Biochemist: What is the target, and which design do we start from?

Structural biologist: The target is a protein phosphatase from Actinomycetota, possibly just one domain, and the binder is a nanobody, numbered sequentially along its chain. Every structure and binding effect here is predicted by computation, not measured.

Biochemist: The target sequence is: MARSDPNAWTPGELRLTWVAGERLAVSNLPPRRSLTWLAGQGVTHVVNCRAMVQTWVTRDLVAERAVFGRSRVAHAPMWDLGRPQSPRLWRSAVRFAVLALDDPDAAVLVHCQQGRRRSILVTYAVLRMRGHSAEAASRLIADSRAEAQLVPAYLTSVERWLARTVTS

The starting nanobody is: DVQLVESGGGLVQPGGSLRLSCAASESLSGVINMAWYRQGPGEQRELVAVILGNGNRLYADSVKGRFTISRDNAKNMVYLLMSNLRPEDTAVYYCNRGPSGPWGQGTQVTVSS

Backbone model:
Amino acid sequence: MARSDPNAWTPGELRLTWVAGERLAVSNLPPRRSLTWLAGQGVTHVVNCRAMVQTWVTRDLVAERAVFGRSRVAHAPMWDLGRPQSPRLWRSAVRFAVLALDDPDAAVLVHCQQGRRRSILVTYAVLRMRGHSAEAASRLIADSRAEAQLVPAYLTSVERWLARTVTS
Amino acid sequence: DVQLVESGGGLVQPGGSLRLSCAASESLSGVINMAWYRQGPGEQRELVAVILGNGNRLYADSVKGRFTISRDNAKNMVYLLMSNLRPEDTAVYYCNRGPSGPWGQGTQVTVSS
Repeated sequence: MARSDPNAWTPGELRLTWVAGERLAVSNLPPRRSLTWLAGQGVTHVVNCRAMVQTWVTRDLVAERAVFGRSRVAHAPMWDLGRPQSPRLWRSAVRFAVLALDDPDAAVLVHCQQGRRRSILVTYAVLRMRGHSAEAASRLIADSRAEAQLVPAYLTSVERWLARTVTS
Repeated sequence: DVQLVESGGGLVQPGGSLRLSCAASESLSGVINMAWYRQGPGEQRELVAVILGNGNRLYADSVKGRFTISRDNAKNMVYLLMSNLRPEDTAVYYCNRGPSGPWGQGTQVTVSS
């Protein structure tokens, strides 16, 4: 149908979810052709949560930087093993997203391969940093994206990081 | 709410050119993406071009090489220069800062065959 057109893509190739009220979106790995469309939807910043080797092989990070600009793309390189994730892998990308969202005209896309686990770690951390309780952040994610998985080790990794970075 | 007013449409022969303008009621920040969409009769609205806050310009393949998007932040203006127009470019053209934002009335472009 539209598959012979290099600009064509089908809705099933990109599974995009907006977190209600937050200018924050979650998706699977965007098809290369969808990046222009995502920019038109108002996405201004991207967090790519795929491991370094994964991004190198598929060159998604390179493509995202070419479309959005290098300063508008952050990398949180994580493997999806269900184990605790060191904040060194994702904390700068979380801070990048939080800072971007201070501008009311910004909108941040967070993605991994499936948009189910690694990107949820970052999304959860961003919501927490923006003032949501753990319960409220978890509920927003679950209500917004049915396929989201709130991996306990990942959320615990975020909570330990927040406990160390919050000043009282 | 930011109001966006499109203008510059009209009737043009195939191969002709038009320049569309989009005036914004508020200052356009350096972070905001601005886009042109179009909607032909009985069709869904489709993306034509995007200019990002950093100046990057992105185009649908159907218009690449023929259309140029630009912005003038000092004037709160976004432009679409359309060259080598074809009958299939006939549509109402809209500028927008994201589909969740308000849409203007648009400006009609008709390319007579």

How does it sit?

Structural biologist: The binder's Ser29, Val31, Ile32 and Arg97 gather around Asp105, in an acidic target loop. Its Asn33, Tyr37, Leu47, Val50 and Pro99 meet the target's Thr36 to Val43, a helix and the loop after it. In CDR2, Leu52, Asn54, Asn56 and Leu58 reach the target's helical Val67 and Phe68.

Biochemist: Each trial is compared with the reference, the best design so far. The binder's Asn33, in CDR1, hydrogen-bonds to the backbone of target Ala39 and Val43, while Tyr59, in CDR2, grazes target Thr36. Does Asn33Asp+Tyr59Gly enhance binding?

Structural biologist: No, predicted binding falls sharply, and no reliable pose emerges. Aspartate cannot donate hydrogen bonds to backbone carbonyls as asparagine can, and glycine may loosen CDR2. Either could be responsible.

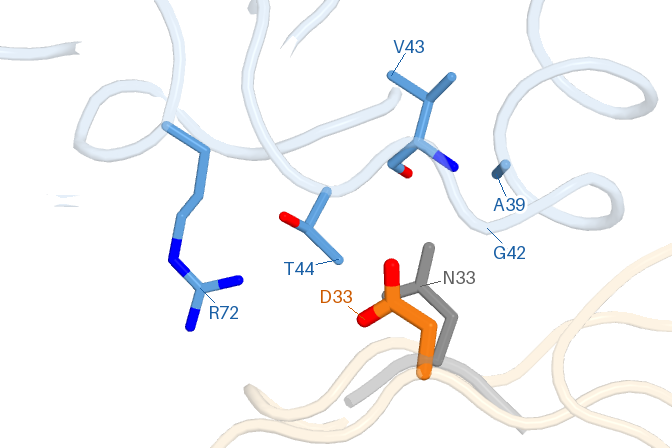
Asn33Asp near target Ala39, Val43 and Thr44, with the old side chain gray, the new one orange and target residues blue. These views use one predicted model apiece and draw its polar contacts as dashes; only those that persist from model to model count as bonds in the text.

Biochemist: In CDR1, Ser29 hydrogen-bonds to target Asp105, and Val31 rests against target Asp103, Asp105 and Ala106. True or false: Ser29Pro+Val31Asn would favor binding.

Structural biologist: False; it is predicted to disfavor binding strongly, leaving no dependable pose. Proline removes a hydroxyl and constrains the loop, while asparagine makes a nonpolar contact polar. Their effects cannot be separated.

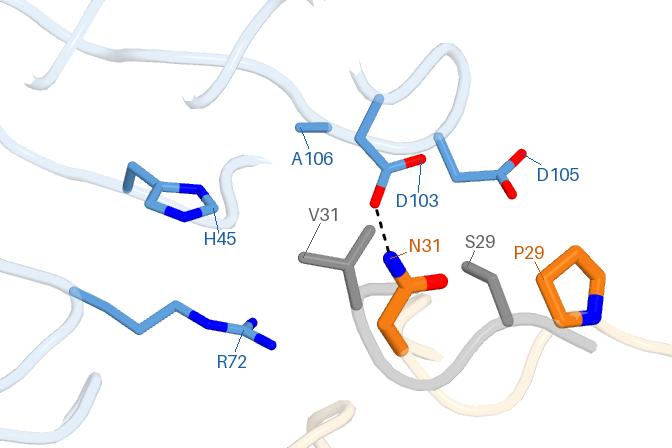
Ser29Pro+Val31Asn with target Asp103, Asp105 and Ala106.

Biochemist: Take that same serine, bonded to target Asp105, by itself. Does Ser29Asp impair binding?

Structural biologist: Yes, severely in the prediction, and the binder cannot be placed with confidence. A carboxylate beside the target's Asp103 and Asp105 probably replaces a hydrogen bond with charge repulsion.

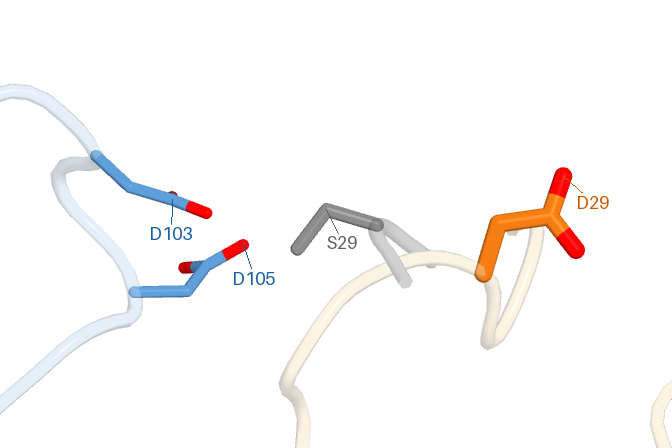
Ser29Asp beside target Asp103 and Asp105.

Biochemist: Arg57, in CDR2, has no lasting target contact, and Pro99, in CDR3, leans on target Gln41. Does Arg57Ala+Pro99Leu hurt or help?

Structural biologist: It helps predicted binding and becomes the reference. Leu99 packs against the target's Gly42 and strand residues Trp18 and Ala107, and forms a backbone-to-backbone hydrogen bond with Gln41. Leucine offers nonpolar reach and the backbone NH that proline lacks. Ala57 makes no steady contact, so position 99 is the likelier source, though this trial cannot establish that.

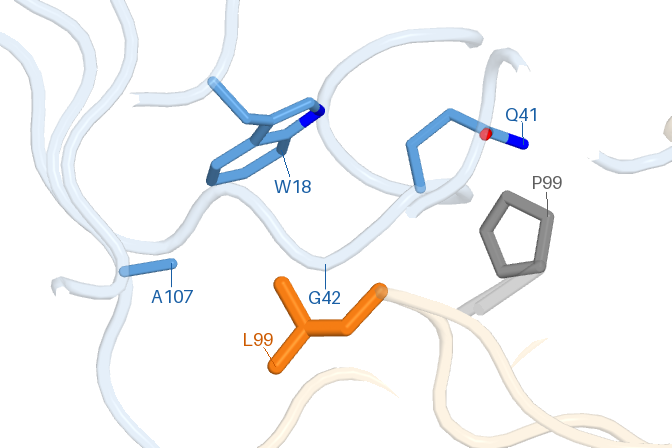
Pro99Leu among target Trp18, Gln41, Gly42 and Ala107.

Biochemist: In CDR3, Gly98 brushes target Gly40, Gln41 and Gly42, and Ser100 skims target Met1. What does Gly98Arg+Ser100Ile do to affinity?

Structural biologist: It reduces predicted affinity. Arg98 lies against target Gly42, and Ile100 finds no steady partner. The binder's Gly30 gains a backbone hydrogen bond to target Arg72, and Leu47 gains contact with Gly40, but Val31 leaves Asp105 and Tyr37 loses a hydrogen bond to Gln41. Perhaps the added bulk shifts the binder.

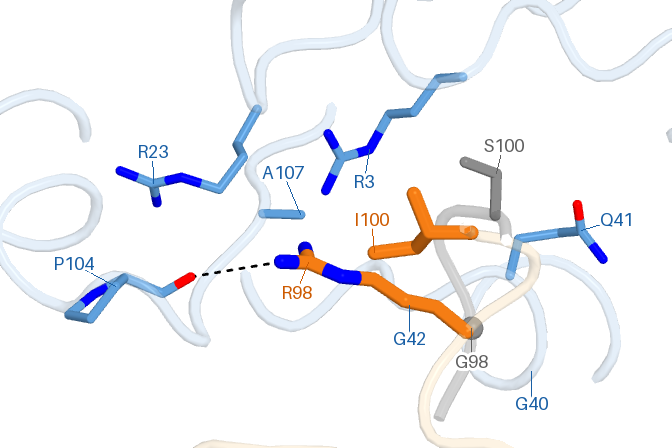
Gly98Arg+Ser100Ile with target Gly40, Gln41 and Gly42.

Biochemist: Ala35, in CDR1, only just reaches target Gly40, while Leu58, in CDR2, sits on target Thr36. Does Ala35Leu+Leu58Val enhance binding?

Structural biologist: No, computed binding is far weaker, with no trustworthy pose. Leucine may crowd position 35, or the shorter valine may fall short of the target helix.

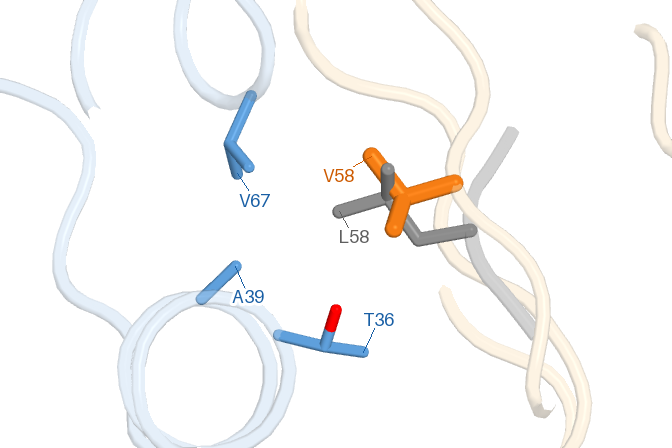
Leu58Val near target Thr36, Ala39 and Val67.

Biochemist: Ser29 still bonds to target Asp105, and Leu99 touches target Trp18, Gly42 and Ala107, with its backbone bonded to Gln41. True or false: Ser29Arg+Leu99Trp would favor binding.

Structural biologist: False; the prediction disfavors it. Arg29 forms salt bridges with target Asp103 and Asp105. Trp99 lies against Trp18 and Arg23, but loses the Gly42 and Ala107 contacts and the backbone bond. The ring may be too large to settle there, outweighing any benefit from the salt bridges.

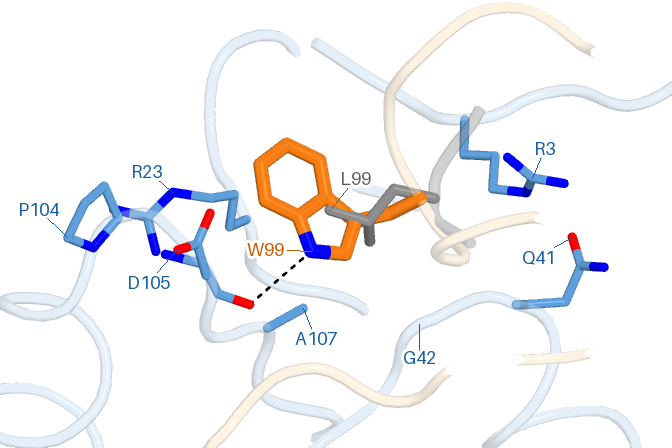
Leu99Trp with target Arg23, Gln41, Gly42 and Ala107.

Biochemist: Leu28, in CDR1, has no steady contact with the target. Does Leu28Phe impair binding?

Structural biologist: No, predicted binding is left about intact, and the reference stays. Phe28 also finds no partner, which probably explains the tolerance, although neighboring Ser29 gains packing against target Asp105.

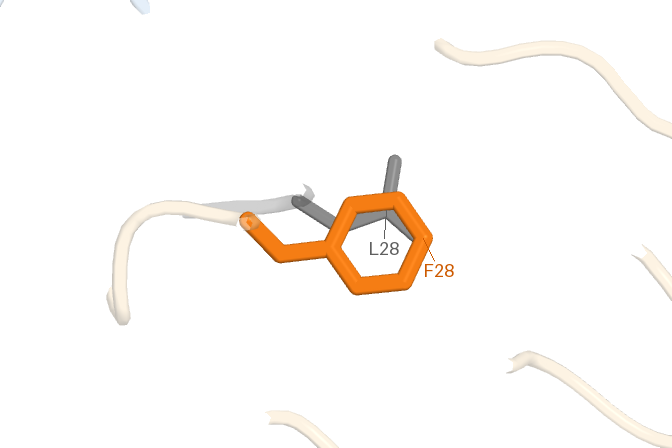
Leu28Phe, with no target residue close enough to be drawn.

Biochemist: Back to Asn33, bonded to the backbone of target Ala39 and Val43, and Ser100, at the fringe by target Met1. Does Asn33Lys+Ser100Tyr hurt or help?

Structural biologist: It hurts predicted binding badly, and no convincing pose remains. Lysine can donate hydrogen bonds but may be too long for this spot. Both replacements of Asn33 fare poorly, suggesting its short amide matters, though each comes with another mutation.

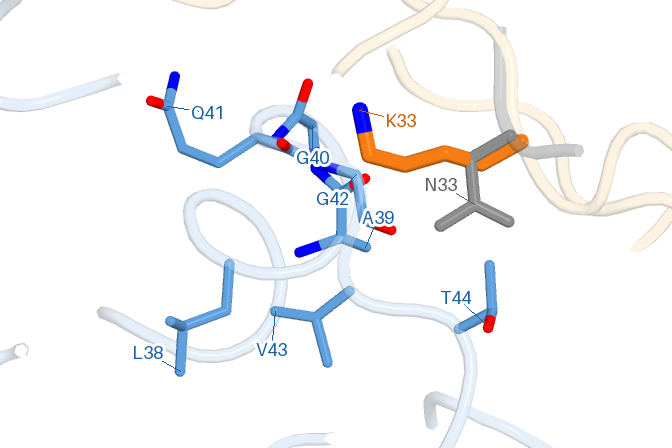
Asn33Lys against target Ala39, Gly40 and Val43.

Biochemist: Leu52, in CDR2, packs against target Phe68, and Leu99 keeps its place by target Trp18, Gln41, Gly42 and Ala107. What does Leu52Phe+Leu99His do to affinity?

Structural biologist: Expected affinity drops greatly, and the pose is uncertain. Both mutations put rigid rings where a more adaptable leucine fits, so either might cause crowding.

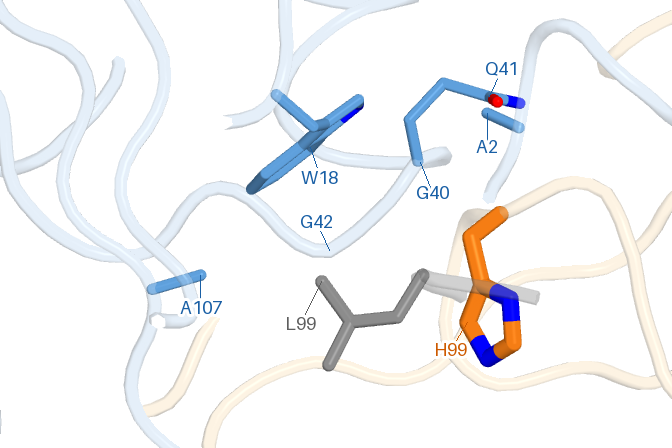
Leu99His near target Trp18, Gln41, Gly42 and Ala107.

Biochemist: Gly30, in CDR1, grazes target Arg72, and Gly101, in CDR3, touches nothing consistently. Does Gly30Ser+Gly101Arg enhance binding?

Structural biologist: Yes, it enhances predicted binding, and both mutations join the reference. Arg101 forms a salt bridge with target Asp105, while Ser30 brushes Asp103 and Asp105. The binder's Leu52 gains contacts with target Ala39 and Val67, though Ser29 loses its bond to Asp105. Positive charge plausibly suits the acidic loop, but replacing glycines may also steady the binder's loops.

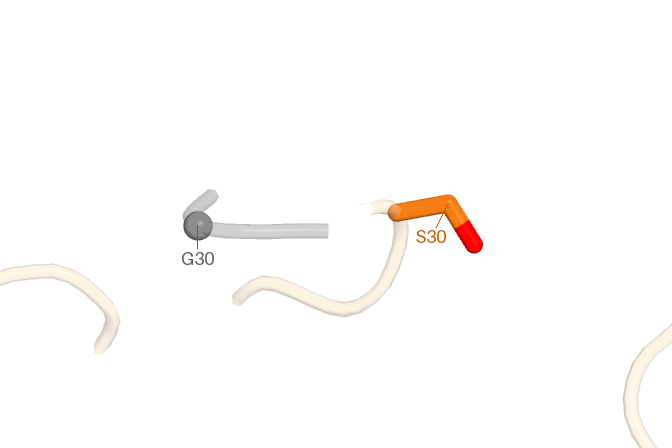
Gly30Ser, with no target residue near enough to be drawn.

Biochemist: Ile32, in CDR1, now packs against target Thr44, Asp105 and Ala106, with a backbone hydrogen bond to Asp105. True or false: Ile32Ala would favor binding.

Structural biologist: True in the prediction, so this becomes the reference. Ala32 keeps only the packing against Asp105, and Leu52 gives up its new contacts. However, the binder's Ser29 now hydrogen-bonds to target Asp103 and packs against Asp105, and Val31 meets Asp103. A smaller side chain seems to let its neighbors settle onto the acidic loop.

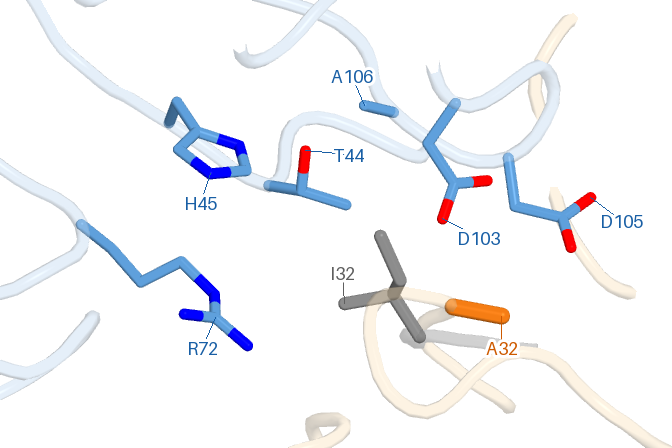
Ile32Ala with target Thr44, Asp103, Asp105 and Ala106.

Biochemist: With that alanine resting on target Asp105, does Ala32His impair binding?

Structural biologist: Yes, modelled binding is impaired. His32 packs against Asp105 and hydrogen-bonds to it, but Ser29 loses its packing there, and Val31 loses target Thr44 and Ala106. Alanine outperforms both isoleucine and histidine, suggesting that room for the neighbors matters more than this residue's own contacts.

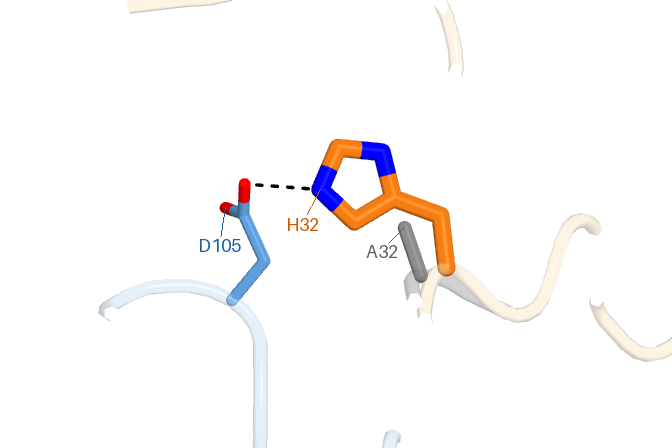
Ala32His beside target Asp105.

Biochemist: Leu99 now touches target Trp18, Arg23, Gly42 and Ala107, and retains the backbone bond to Gln41. Does Leu99Gln hurt or help?

Structural biologist: Neither; predicted binding is about the same, and leucine stays. Gln99 loses Trp18 and Arg23 but keeps Gly42, Ala107 and the backbone bond. Those shared contacts, made by a flexible side chain of moderate size, appear more important than being hydrophobic.

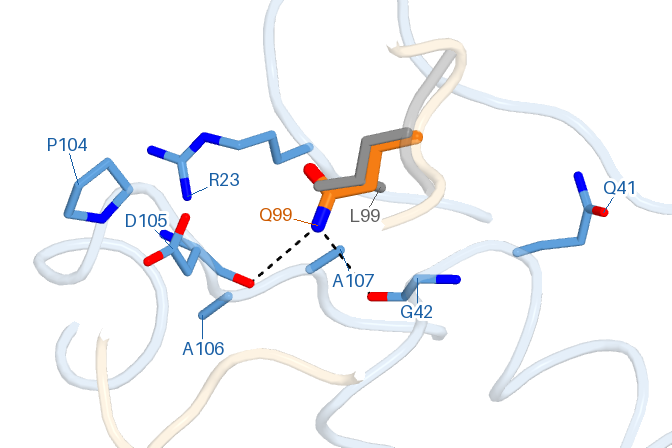
Leu99Gln with target Arg23, Gln41, Gly42 and Ala107.

Biochemist: Leu99 has those same partners, while Arg101 now only brushes target Pro104 and Asp105. What does Leu99Pro+Arg101Tyr do to affinity?

Structural biologist: It lowers predicted affinity. Pro99 merely leans on target Gln41, without the backbone bond, and Tyr101 grazes Pro104. The binder's Ser29 regains a hydrogen bond to Asp105, apparently without compensating. The loss fits the earlier reading of proline at position 99, though removing the positive charge could contribute.

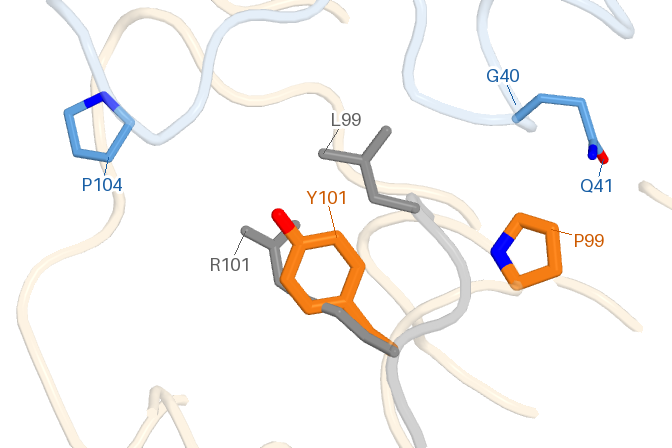
Leu99Pro+Arg101Tyr with target Gly40, Gln41 and Pro104.

Biochemist: Which design comes out best overall?

Structural biologist: The one carrying Gly30Ser+Ile32Ala+Arg57Ala+Pro99Leu+Gly101Arg. It is predicted to bind far better than the starting design, with a confidently modelled interface.

Its sequence is: DVQLVESGGGLVQPGGSLRLSCAASESLSSVANMAWYRQGPGEQRELVAVILGNGNALYADSVKGRFTISRDNAKNMVYLLMSNLRPEDTAVYYCNRGLSRPWGQGTQVTVSS

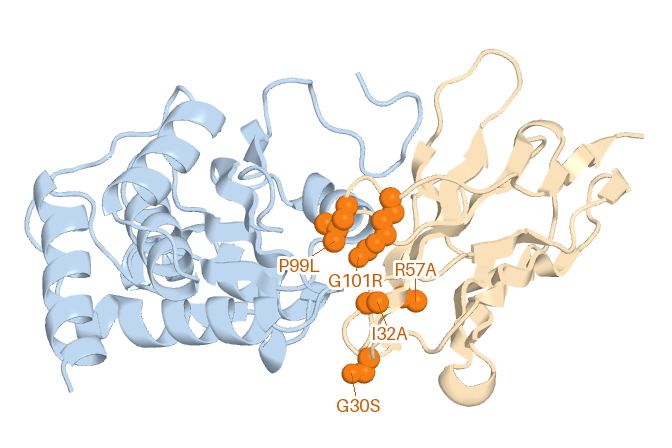
The whole final complex, with the target pale blue, the binder pale orange and side chains that differ from the start as orange spheres.

Biochemist: So what does this target want from a binder?

Structural biologist: At the target's acidic Asp103 and Asp105 loop, the predictions favor compact residues, namely the binder's Ser29, Val31 and Ala32, with Arg97 supplying a salt bridge. Arg101 may help nearby, but its own bridge does not persist. At position 99 they favor leucine or glutamine, reaching target Gly42 and Ala107 while the backbone bonds to Gln41.

Along the target's helices, the favored design keeps the binder's Asn33, Tyr37, Asn54 and Asn56 hydrogen-bonded to target backbone, with Leu47, Val50, Leu52 and Leu58 providing nonpolar packing. Framework Glu43 adds a salt bridge to target Arg3. These roles rest on modelled contacts, since none of these residues is mutated alone.

The clearest things to avoid are negative charge at binder position 29 and bulk at 32. Less certainly, because the mutations come in pairs, the predictions disfavor replacing Asn33, enlarging 35, 52 or 98, and putting proline or an aromatic ring at 99. A new salt bridge or hydrogen bond does not ensure better predicted binding when other contacts are lost with it.